# A nanobody against a pentapeptide repeat protein

The target was a pentapeptide repeat-containing protein from Oxynema.

Target sequence: MNKILGVTTTLLSSLCFAVDAGYAVNPNHLQQLLATNECRYCDLSGADLTGVDLREADLIGTNLRKAILDEADLTDANLTGADLQSASAIAANLFSAKLTNANLTAVNFHQAILVSTDLTGADLTGAILTEVTGLEEVR

Starting nanobody, numbered sequentially along its chain: QVQLVESGGGLVRTGGSLRLSCAASGSTSSIRIHKWYRQAPGLQREWIATIFRSGVAGYASSVEGRFTGSRENEETVYLYLNNLEPEDTAVYYCEVALRRRREKYWGQGTQVTVSS

In silico complex, binder last:
Amino acid sequence: MNKILGVTTTLLSSLCFAVDAGYAVNPNHLQQLLATNECRYCDLSGADLTGVDLREADLIGTNLRKAILDEADLTDANLTGADLQSASAIAANLFSAKLTNANLTAVNFHQAILVSTDLTGADLTGAILTEVTGLEEVR
Amino acid sequence: QVQLVESGGGLVRTGGSLRLSCAASGSTSSIRIHKWYRQAPGLQREWIATIFRSGVAGYASSVEGRFTGSRENEETVYLYLNNLEPEDTAVYYCEVALRRRREKYWGQGTQVTVSS
């Protein structure tokens, strides 16, 4: 807790600590992604992308740790080298997405579509893969 | 803002087939996803299929290979139920979600009864 010299609660609220979210989402990168469908090497950690249309998005090397991608459409998206550690991707559509060398540790893929998804070199340690469509074809 | 009507249920013998429809009305241009659920008597509602706007679909393991989801347009999806078994007897519900919203809209359900 910072010592703010008798400053009113208004200044504390304006500091916008990530205390209510655990870390801050980069609003410029989020807006860039939503406006352009491109966000290479961006910081989207913790971003709420529930149900967002990200078809063919360029997300190479993007930080998506703890992001929420539930029900997002990532068809043909390029997530090569992206970091999705501990992200939620429940019922996400990853048809033909490229996840080459992605960090997928502890991702929740429950009910996700992983048909034709390129998982070459991806780290799936601890991922939840219950009720997924497409994985039996891969392994 | 969105109203859903499921239809196409009925009584069918084991091995039979049905086509269920989910028709949405109201503010339908922003529908991003359709899901099918079912609820058998005394059981919790079970997810069975997800259908994206593109028509790409995913299925619960209990129905994969027997049920096929398809999209006609932004408002209407179908669920083709093939090789039905008595264990498929349930009320079938359609659910939709709108772009960038977490709220879910549900229909009244349509009864499917599979006789042995």

All structures and outcomes here came from prediction rather than measurement, and real binding may differ.

## CDR2 and the neighbouring loops

The p.Gly58Leu/p.Tyr59Thr mutant was predicted to be a much weaker binder than the parent sequence, initially the starting nanobody. In the parent, binder Gly58 had grazed target Ile113 and Thr133, and the backbone of binder Tyr59 had hydrogen-bonded to Thr133. The mutant could not be placed reliably on the target. Leucine may have crowded a spot suited to glycine, but the two swaps could not be separated.

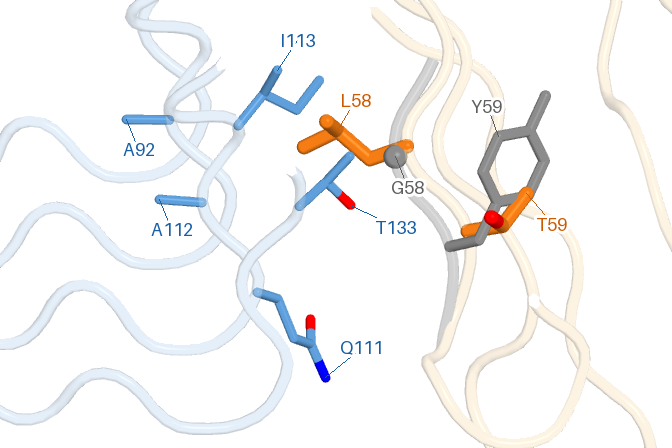
The p.Gly58Leu/p.Tyr59Thr mutant overlaid on the parent's pose near target Ile113 and Thr133, with old side chains gray, new ones orange and target residues blue. In every panel, a dashed line is a polar contact in that particular model; the description keeps to bonds found in a majority of the models.

With p.Arg99Tyr, binding would probably have been compromised. Binder Arg99, in CDR3, had made no consistent contact, whereas the tyrosine lay against target Asp53. An added contact was therefore no guarantee of improvement. One possible reason was the loss of a positive charge near an acidic stretch of the target.

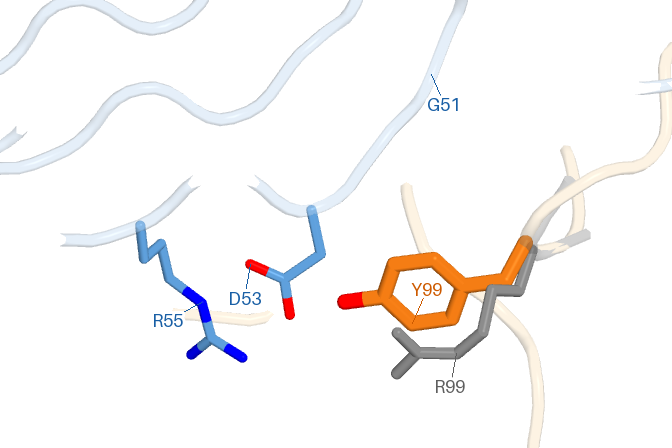
The p.Arg99Tyr swap near target Gly51, Asp53 and Arg55, with the parent overlaid on the new pose.

For p.Arg32Phe/p.Arg102His, the prediction was weakened binding. Binder Arg32, in CDR1, had touched target Gly51 and formed a salt bridge with target Glu71; phenylalanine instead spread over target Gly51, Val52, Asp53 and Asp73. In CDR3, binder residue 102 traded its salt bridge with target Asp48 for a hydrogen bond and contact with target Thr50, while binder Arg100 reached target Val52. The broader contact apparently did not repay the loss of two charge pairs.

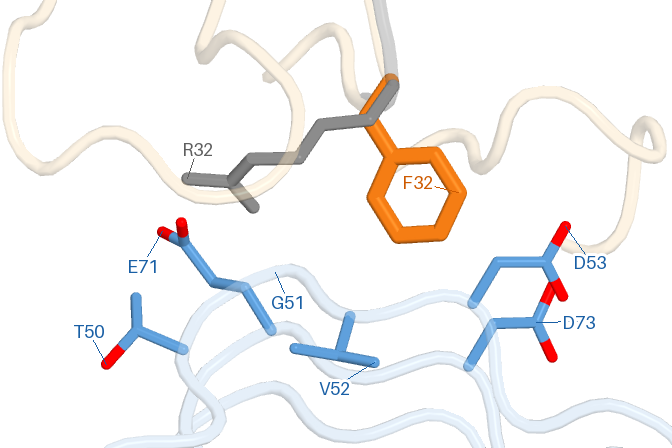
The p.Arg32Phe swap beside target Gly51, Val52, Asp53, Glu71 and Asp73.

## CDR2 and the surface around target Ile113

The p.Ala57Ile/p.Tyr59His mutant showed far poorer predicted binding. Binder residue 57 still only brushed target Ile113 and Thr133, and histidine kept the backbone hydrogen bond from position 59 to Thr133. These contacts did not explain the drop, although they showed that preserving a backbone bond was not enough to make a mutant safe.

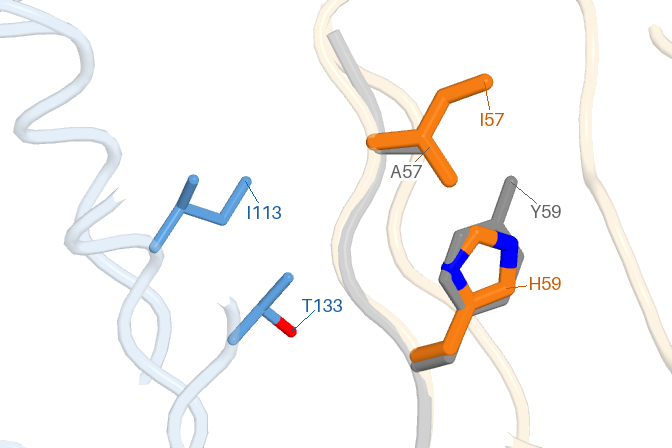
The p.Ala57Ile/p.Tyr59His swaps near target Ile113 and Thr133.

The binder carrying p.Phe52Tyr/p.Ser54Thr greatly underperformed the parent sequence in modelled binding. Binder Phe52 had rested against target Glu71, Asp73, Ala92, Asn93 and Ile113, with binder Ser54 just reaching Asn93. No dependable binding pose emerged for the mutant. Its swaps added only a hydroxyl and a methyl group, suggesting little spare room around at least one of these positions.

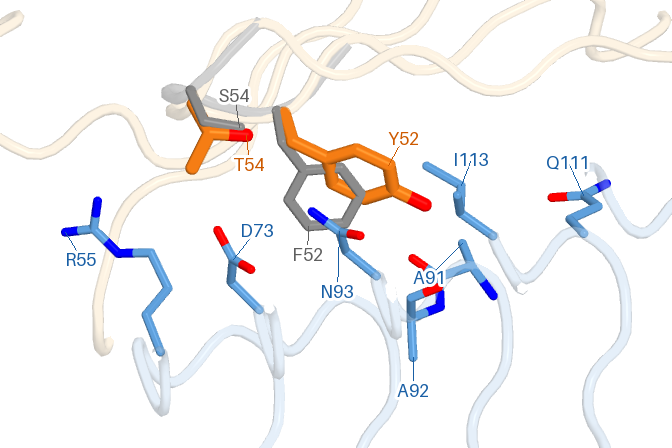
The p.Phe52Tyr/p.Ser54Thr mutant overlaid on the parent's pose near target Asp73, Ala92, Asn93 and Ile113.

Relative to the parent sequence, p.Val56Pro/p.Ala57Val made the nanobody a better predicted binder. Like the valine before it, binder Pro56 sat against target Asn93, Phe95 and Ile113, and binder residue 57 remained at the fringe. The new contact lay nearby: binder Ser54 gained a hydrogen bond to target Asp73. Proline restricts the backbone and may have held the CDR2 turn in a useful shape. Both swaps entered the parent sequence.

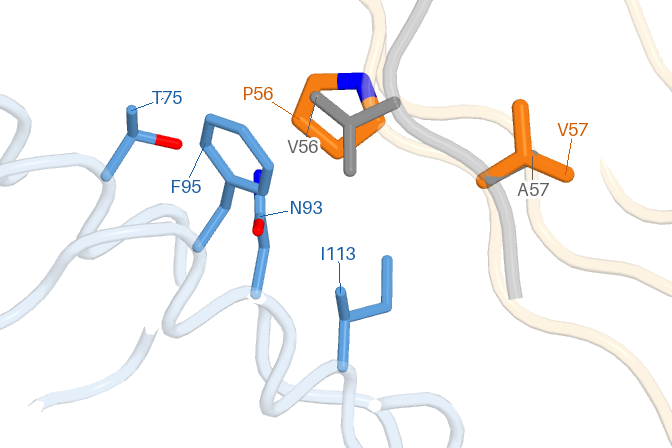
The p.Val56Pro/p.Ala57Val swaps near target Asn93, Phe95 and Ile113, with the parent overlaid on the new pose.

## The loops around target Gly51 and Glu71

The p.Arg32Gln mutant was computed to be a stronger binder than the parent sequence. Binder residue 32 gave up its salt bridge with target Glu71 and instead hydrogen-bonded to the backbone of target Gly51, Val52 and Glu71. Binder Arg100 also gained a backbone-to-backbone bond with Gly51 and contact with Val52, although binder Glu95 came close to the similarly charged Glu71. Glutamine's amide can both donate and accept hydrogen bonds, so it probably suited this exposed backbone better than arginine or phenylalanine. The swap was kept.

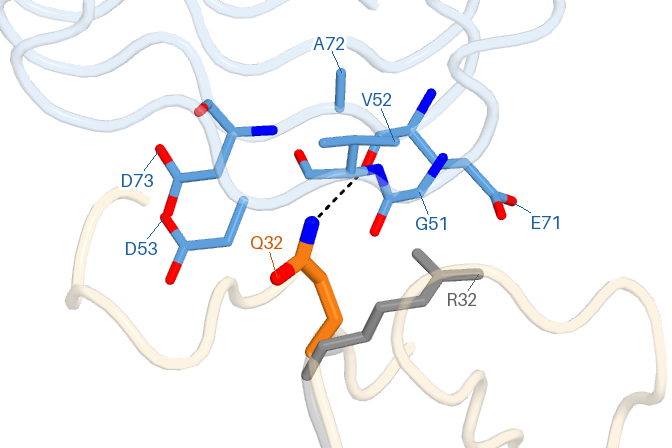
The p.Arg32Gln swap beside target Gly51, Val52 and Glu71.

With p.Ile33Asn/p.Lys104Asp, binding would probably have been severely compromised. Binder Ile33 had leaned on target Glu71, and binder Lys104 had formed a salt bridge with it. The mutant had no trustworthy placement. Aspartate would bring another negative charge toward Glu71, already close to binder Glu95, making repulsion a plausible cause, though losing isoleucine's nonpolar surface could also have mattered.

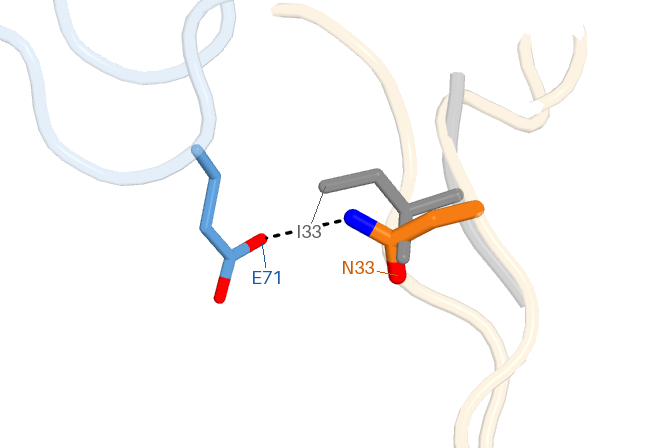
The p.Ile33Asn swap next to target Glu71.

The expectation for p.Ala97Tyr/p.Arg99Asn was greatly weakened binding. In the current parent, binder Arg99 formed a salt bridge with target Asp53; asparagine found no lasting partner. Binder Tyr97, despite its size, hardly met target Glu71. Binder Gln32 also lost its bonds to the backbone of target Gly51 and Glu71. Neither new contact between binder Arg100 and Gly51 nor the separation of binder Glu95 from Glu71 appeared to compensate.

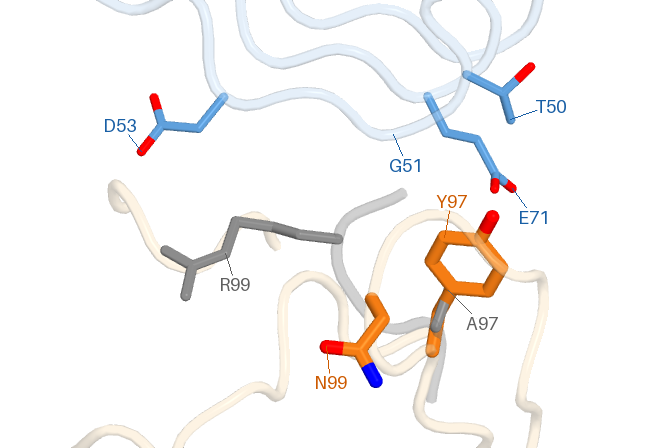
The p.Ala97Tyr/p.Arg99Asn swaps near target Gly51, Asp53 and Glu71.

The p.Ile33Thr/p.Arg102Leu mutant showed much poorer computed binding, and its position on the target was uncertain. The swaps replaced binder Ile33, which had touched target Glu71, with a smaller polar residue and removed the charge that had paired binder Arg102 with target Asp48. Leucine cannot form a salt bridge, but either change could have been responsible.

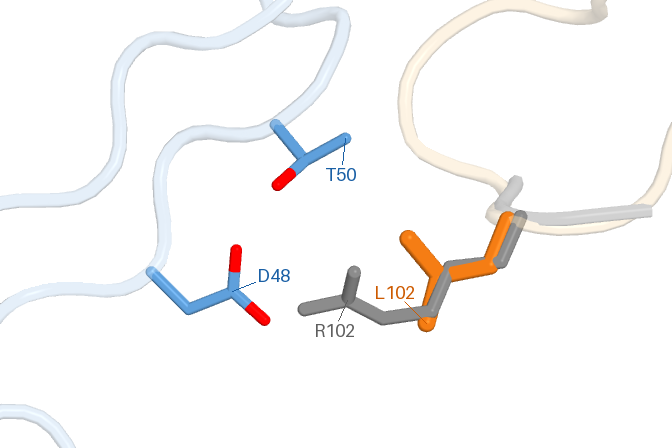
The p.Arg102Leu swap near target Asp48 and Thr50, with the mutant overlaid on the parent's pose.

Carrying p.Gln32His/p.Phe52Ser, the binder fell far behind the parent sequence in predicted binding. Binder His32 touched target Gly51 but kept a backbone hydrogen bond only with target Glu71. Binder Ser52 merely skimmed target Asn93 and Ile113, leaving most of the phenylalanine's footprint uncovered. Contacts shifted elsewhere too: binder Pro56 left Asn93 and reached target Val115, and binder Ser61 lost its backbone bond to target Glu131. The binder seemed to have settled differently across the site.

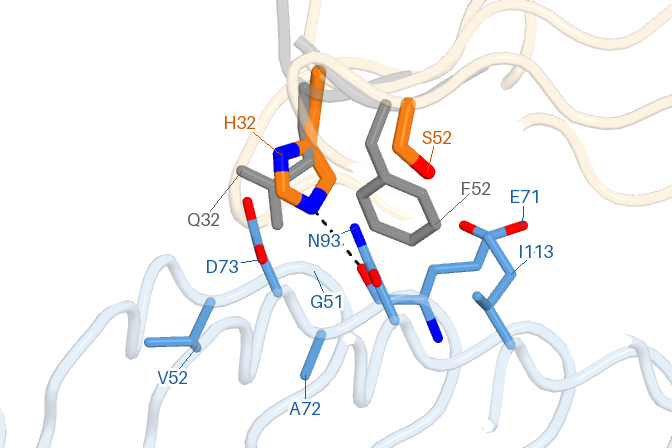
The p.Gln32His/p.Phe52Ser swaps near target Gly51, Glu71, Asn93 and Ile113.

Compared with the parent sequence, p.Arg100Gly/p.Arg102Lys gave a better binder in the prediction. Binder Gly100 lost the contact with target Val52 but kept the backbone-to-backbone bond with target Gly51, which needs no side chain. Binder Lys102 preserved the salt bridge with target Asp48 and added contact with target Thr50, while binder Arg99 settled against target Asp53. Glycine's flexibility or lysine's slimmer tip may have eased the fit of CDR3. Both swaps were carried forward.

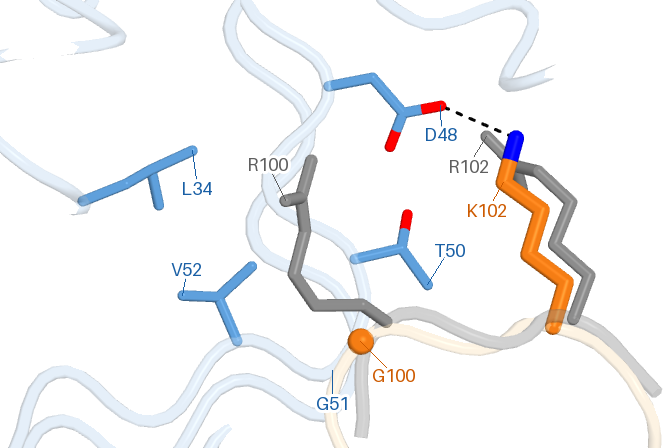
The p.Arg100Gly/p.Arg102Lys swaps near target Asp48, Thr50, Gly51 and Val52.

## The CDR2 turn and the loops beside it

The p.Pro56Val mutant was predicted to bind much more weakly than the parent sequence. This reversion isolated the proline, since binder Val57 stayed in place. Valine touched the same target residues, Asn93, Phe95 and Ile113, yet binder Ser54 lost its hydrogen bonds to target Asp73 and Asn93, and binder Phe52 lost contact with target Ala92. Proline's value therefore seemed to lie in positioning its neighbours.

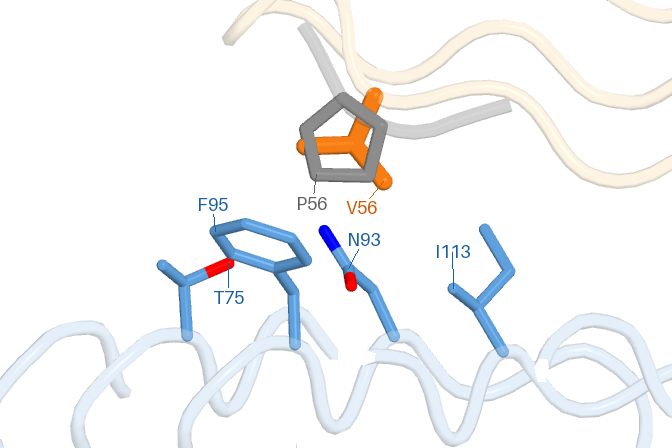
The p.Pro56Val swap beside target Asn93, Phe95 and Ile113.

Had p.Ile33Phe/p.Gly100Lys been adopted, binding would probably have suffered badly. Binder Phe33 still lay against target Glu71, and binder Lys100 retained the backbone bond with target Gly51. Binder Glu95 even moved away from the like charge of Glu71. The contacts offered no explanation for the loss; both swaps added bulk, but crowding remained a conjecture.

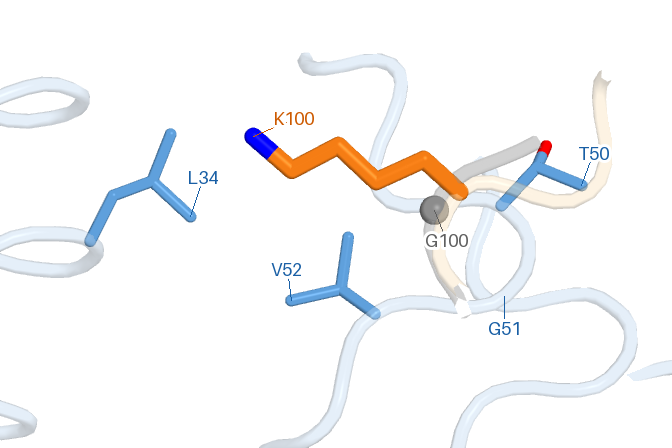
The p.Gly100Lys swap near target Thr50, Gly51 and Val52.

For p.Gly58Glu/p.Tyr59Met, the forecast was sharply weakened binding, with no well-defined complex. Binder Gly58 had lain at the edge of target Ile113 and Thr133, and binder Tyr59 had bonded to Thr133 through its backbone. As with the earlier leucine and threonine pair, the cause could have been a side chain where glycine had none, the missing aromatic ring, or both.

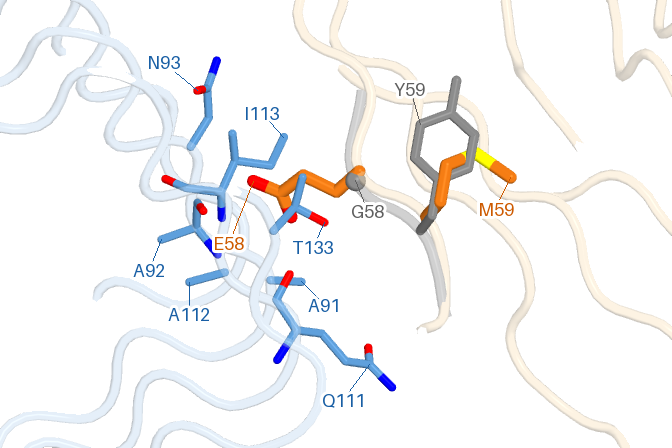
The p.Gly58Glu/p.Tyr59Met mutant overlaid on the parent's pose near target Gln111, Ile113 and Thr133.

The p.Pro56Ala/p.Val57Glu mutant showed poorer modelled binding. Binder Ala56 kept contact with target Ile113 but no longer reached target Asn93 or Phe95, and binder Glu57 stayed as peripheral as valine had been. Alanine offers less surface and less backbone restraint than proline, which could account for the decline, although the added charge may have contributed.

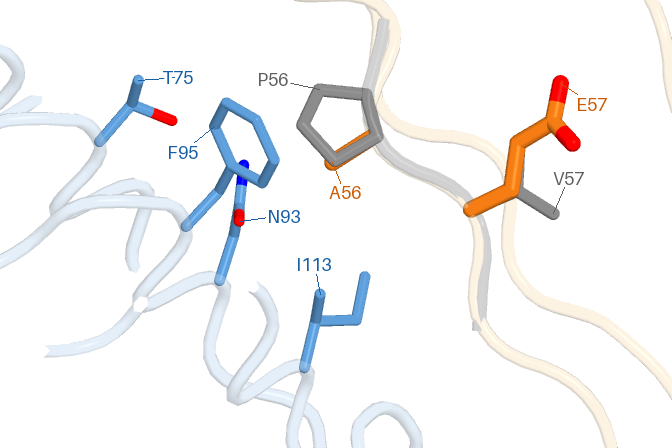
The p.Pro56Ala/p.Val57Glu swaps near target Asn93, Phe95 and Ile113.

The binder with p.Phe52Leu/p.Gly58Asn was expected to underperform the parent sequence by a wide margin, and it could not be positioned with any certainty. Leucine is hydrophobic but lacks the flat ring with which binder Phe52 had spanned the target from Glu71 to Ile113. Asparagine, meanwhile, put a side chain on binder position 58 beside target Ile113 and Thr133. Either might have spoiled the fit.

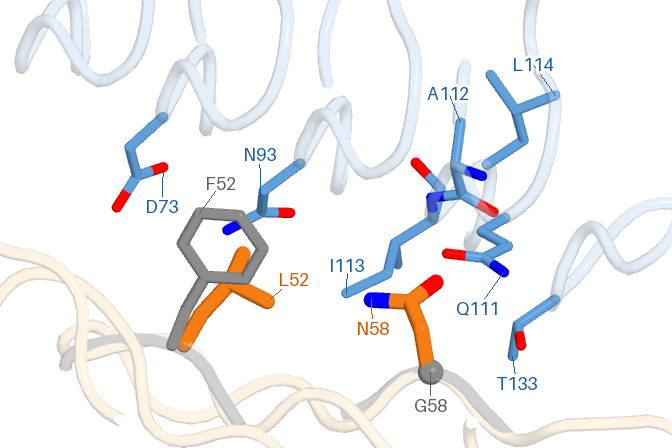
The p.Phe52Leu/p.Gly58Asn mutant overlaid on the parent's pose near target Asp73, Asn93, Ile113 and Thr133.

Against the parent sequence, p.Phe52Ala/p.Lys102Ala made the nanobody a far poorer predicted binder, again without a credible pose. The swaps removed both the central ring of binder Phe52 and the charge that had linked binder Lys102 to target Asp48. Two separate anchors were probably lost at once, so their shares could not be judged.

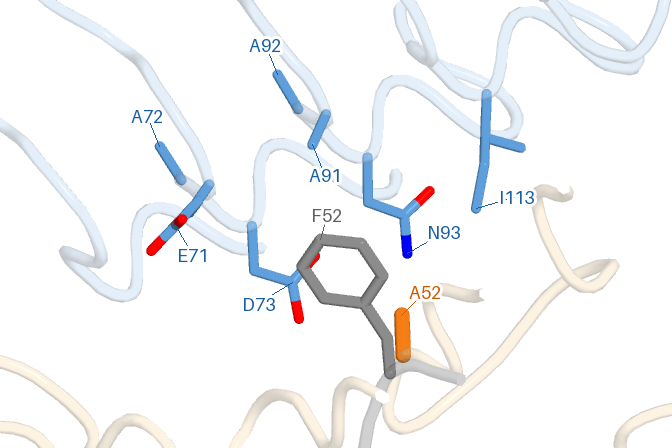
The p.Phe52Ala swap near target Glu71, Asp73, Ala92, Asn93 and Ile113.

## The interface as a whole

The best design carried p.Arg32Gln/p.Val56Pro/p.Ala57Val/p.Arg100Gly/p.Arg102Lys. It was predicted to bind far better than the starting nanobody, and its interface was modelled with confidence.

Final sequence: QVQLVESGGGLVRTGGSLRLSCAASGSTSSIQIHKWYRQAPGLQREWIATIFRSGPVGYASSVEGRFTGSRENEETVYLYLNNLEPEDTAVYYCEVALRGRKEKYWGQGTQVTVSS

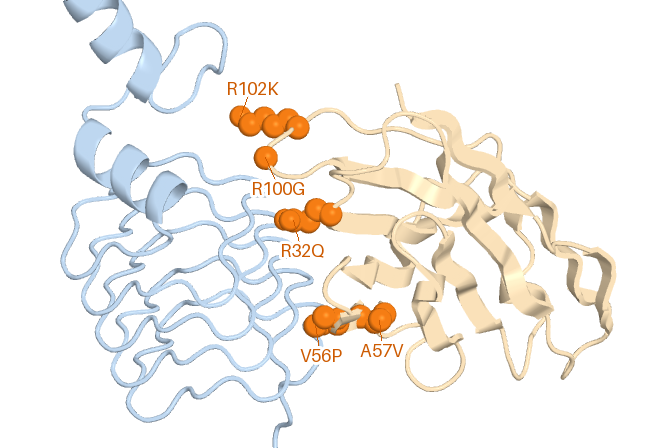
The final complex, with the target pale blue, the binder pale orange and the side chains that differ from the start as orange spheres.

The predictions favored a closely fitted CDR2, with binder Phe52 covering the target surface between Glu71 and Ile113, and binder Ser54 hydrogen-bonding to target Asp73 and Asn93. Binder Pro56, against target Phe95 and Ile113, appeared to support both. Beside them, binder Tyr59 bonded to target Thr133, and the framework contributed Trp47 against target Gln111 and Ser61 bonded to target Glu131.

Across the acidic side of the site, the predictions favored positive side chains: binder Lys35 and Lys104 at target Glu71, binder Lys102 at target Asp48, and binder Arg99 near target Asp53. The exposed backbone around target Gly51 was better served by binder Gln32's neutral amide and a backbone bond from binder Gly100.

The changes to avoid, on these predictions, included replacing binder Pro56, removing the positive charges of CDR3, and adding negative charge near target Glu71. Every mutant that altered binder Ile33, Phe52, Gly58 or Tyr59 also fared much worse, though always with a second swap present. Keeping those residues was the cautious choice, since even conservative replacements came with large predicted losses.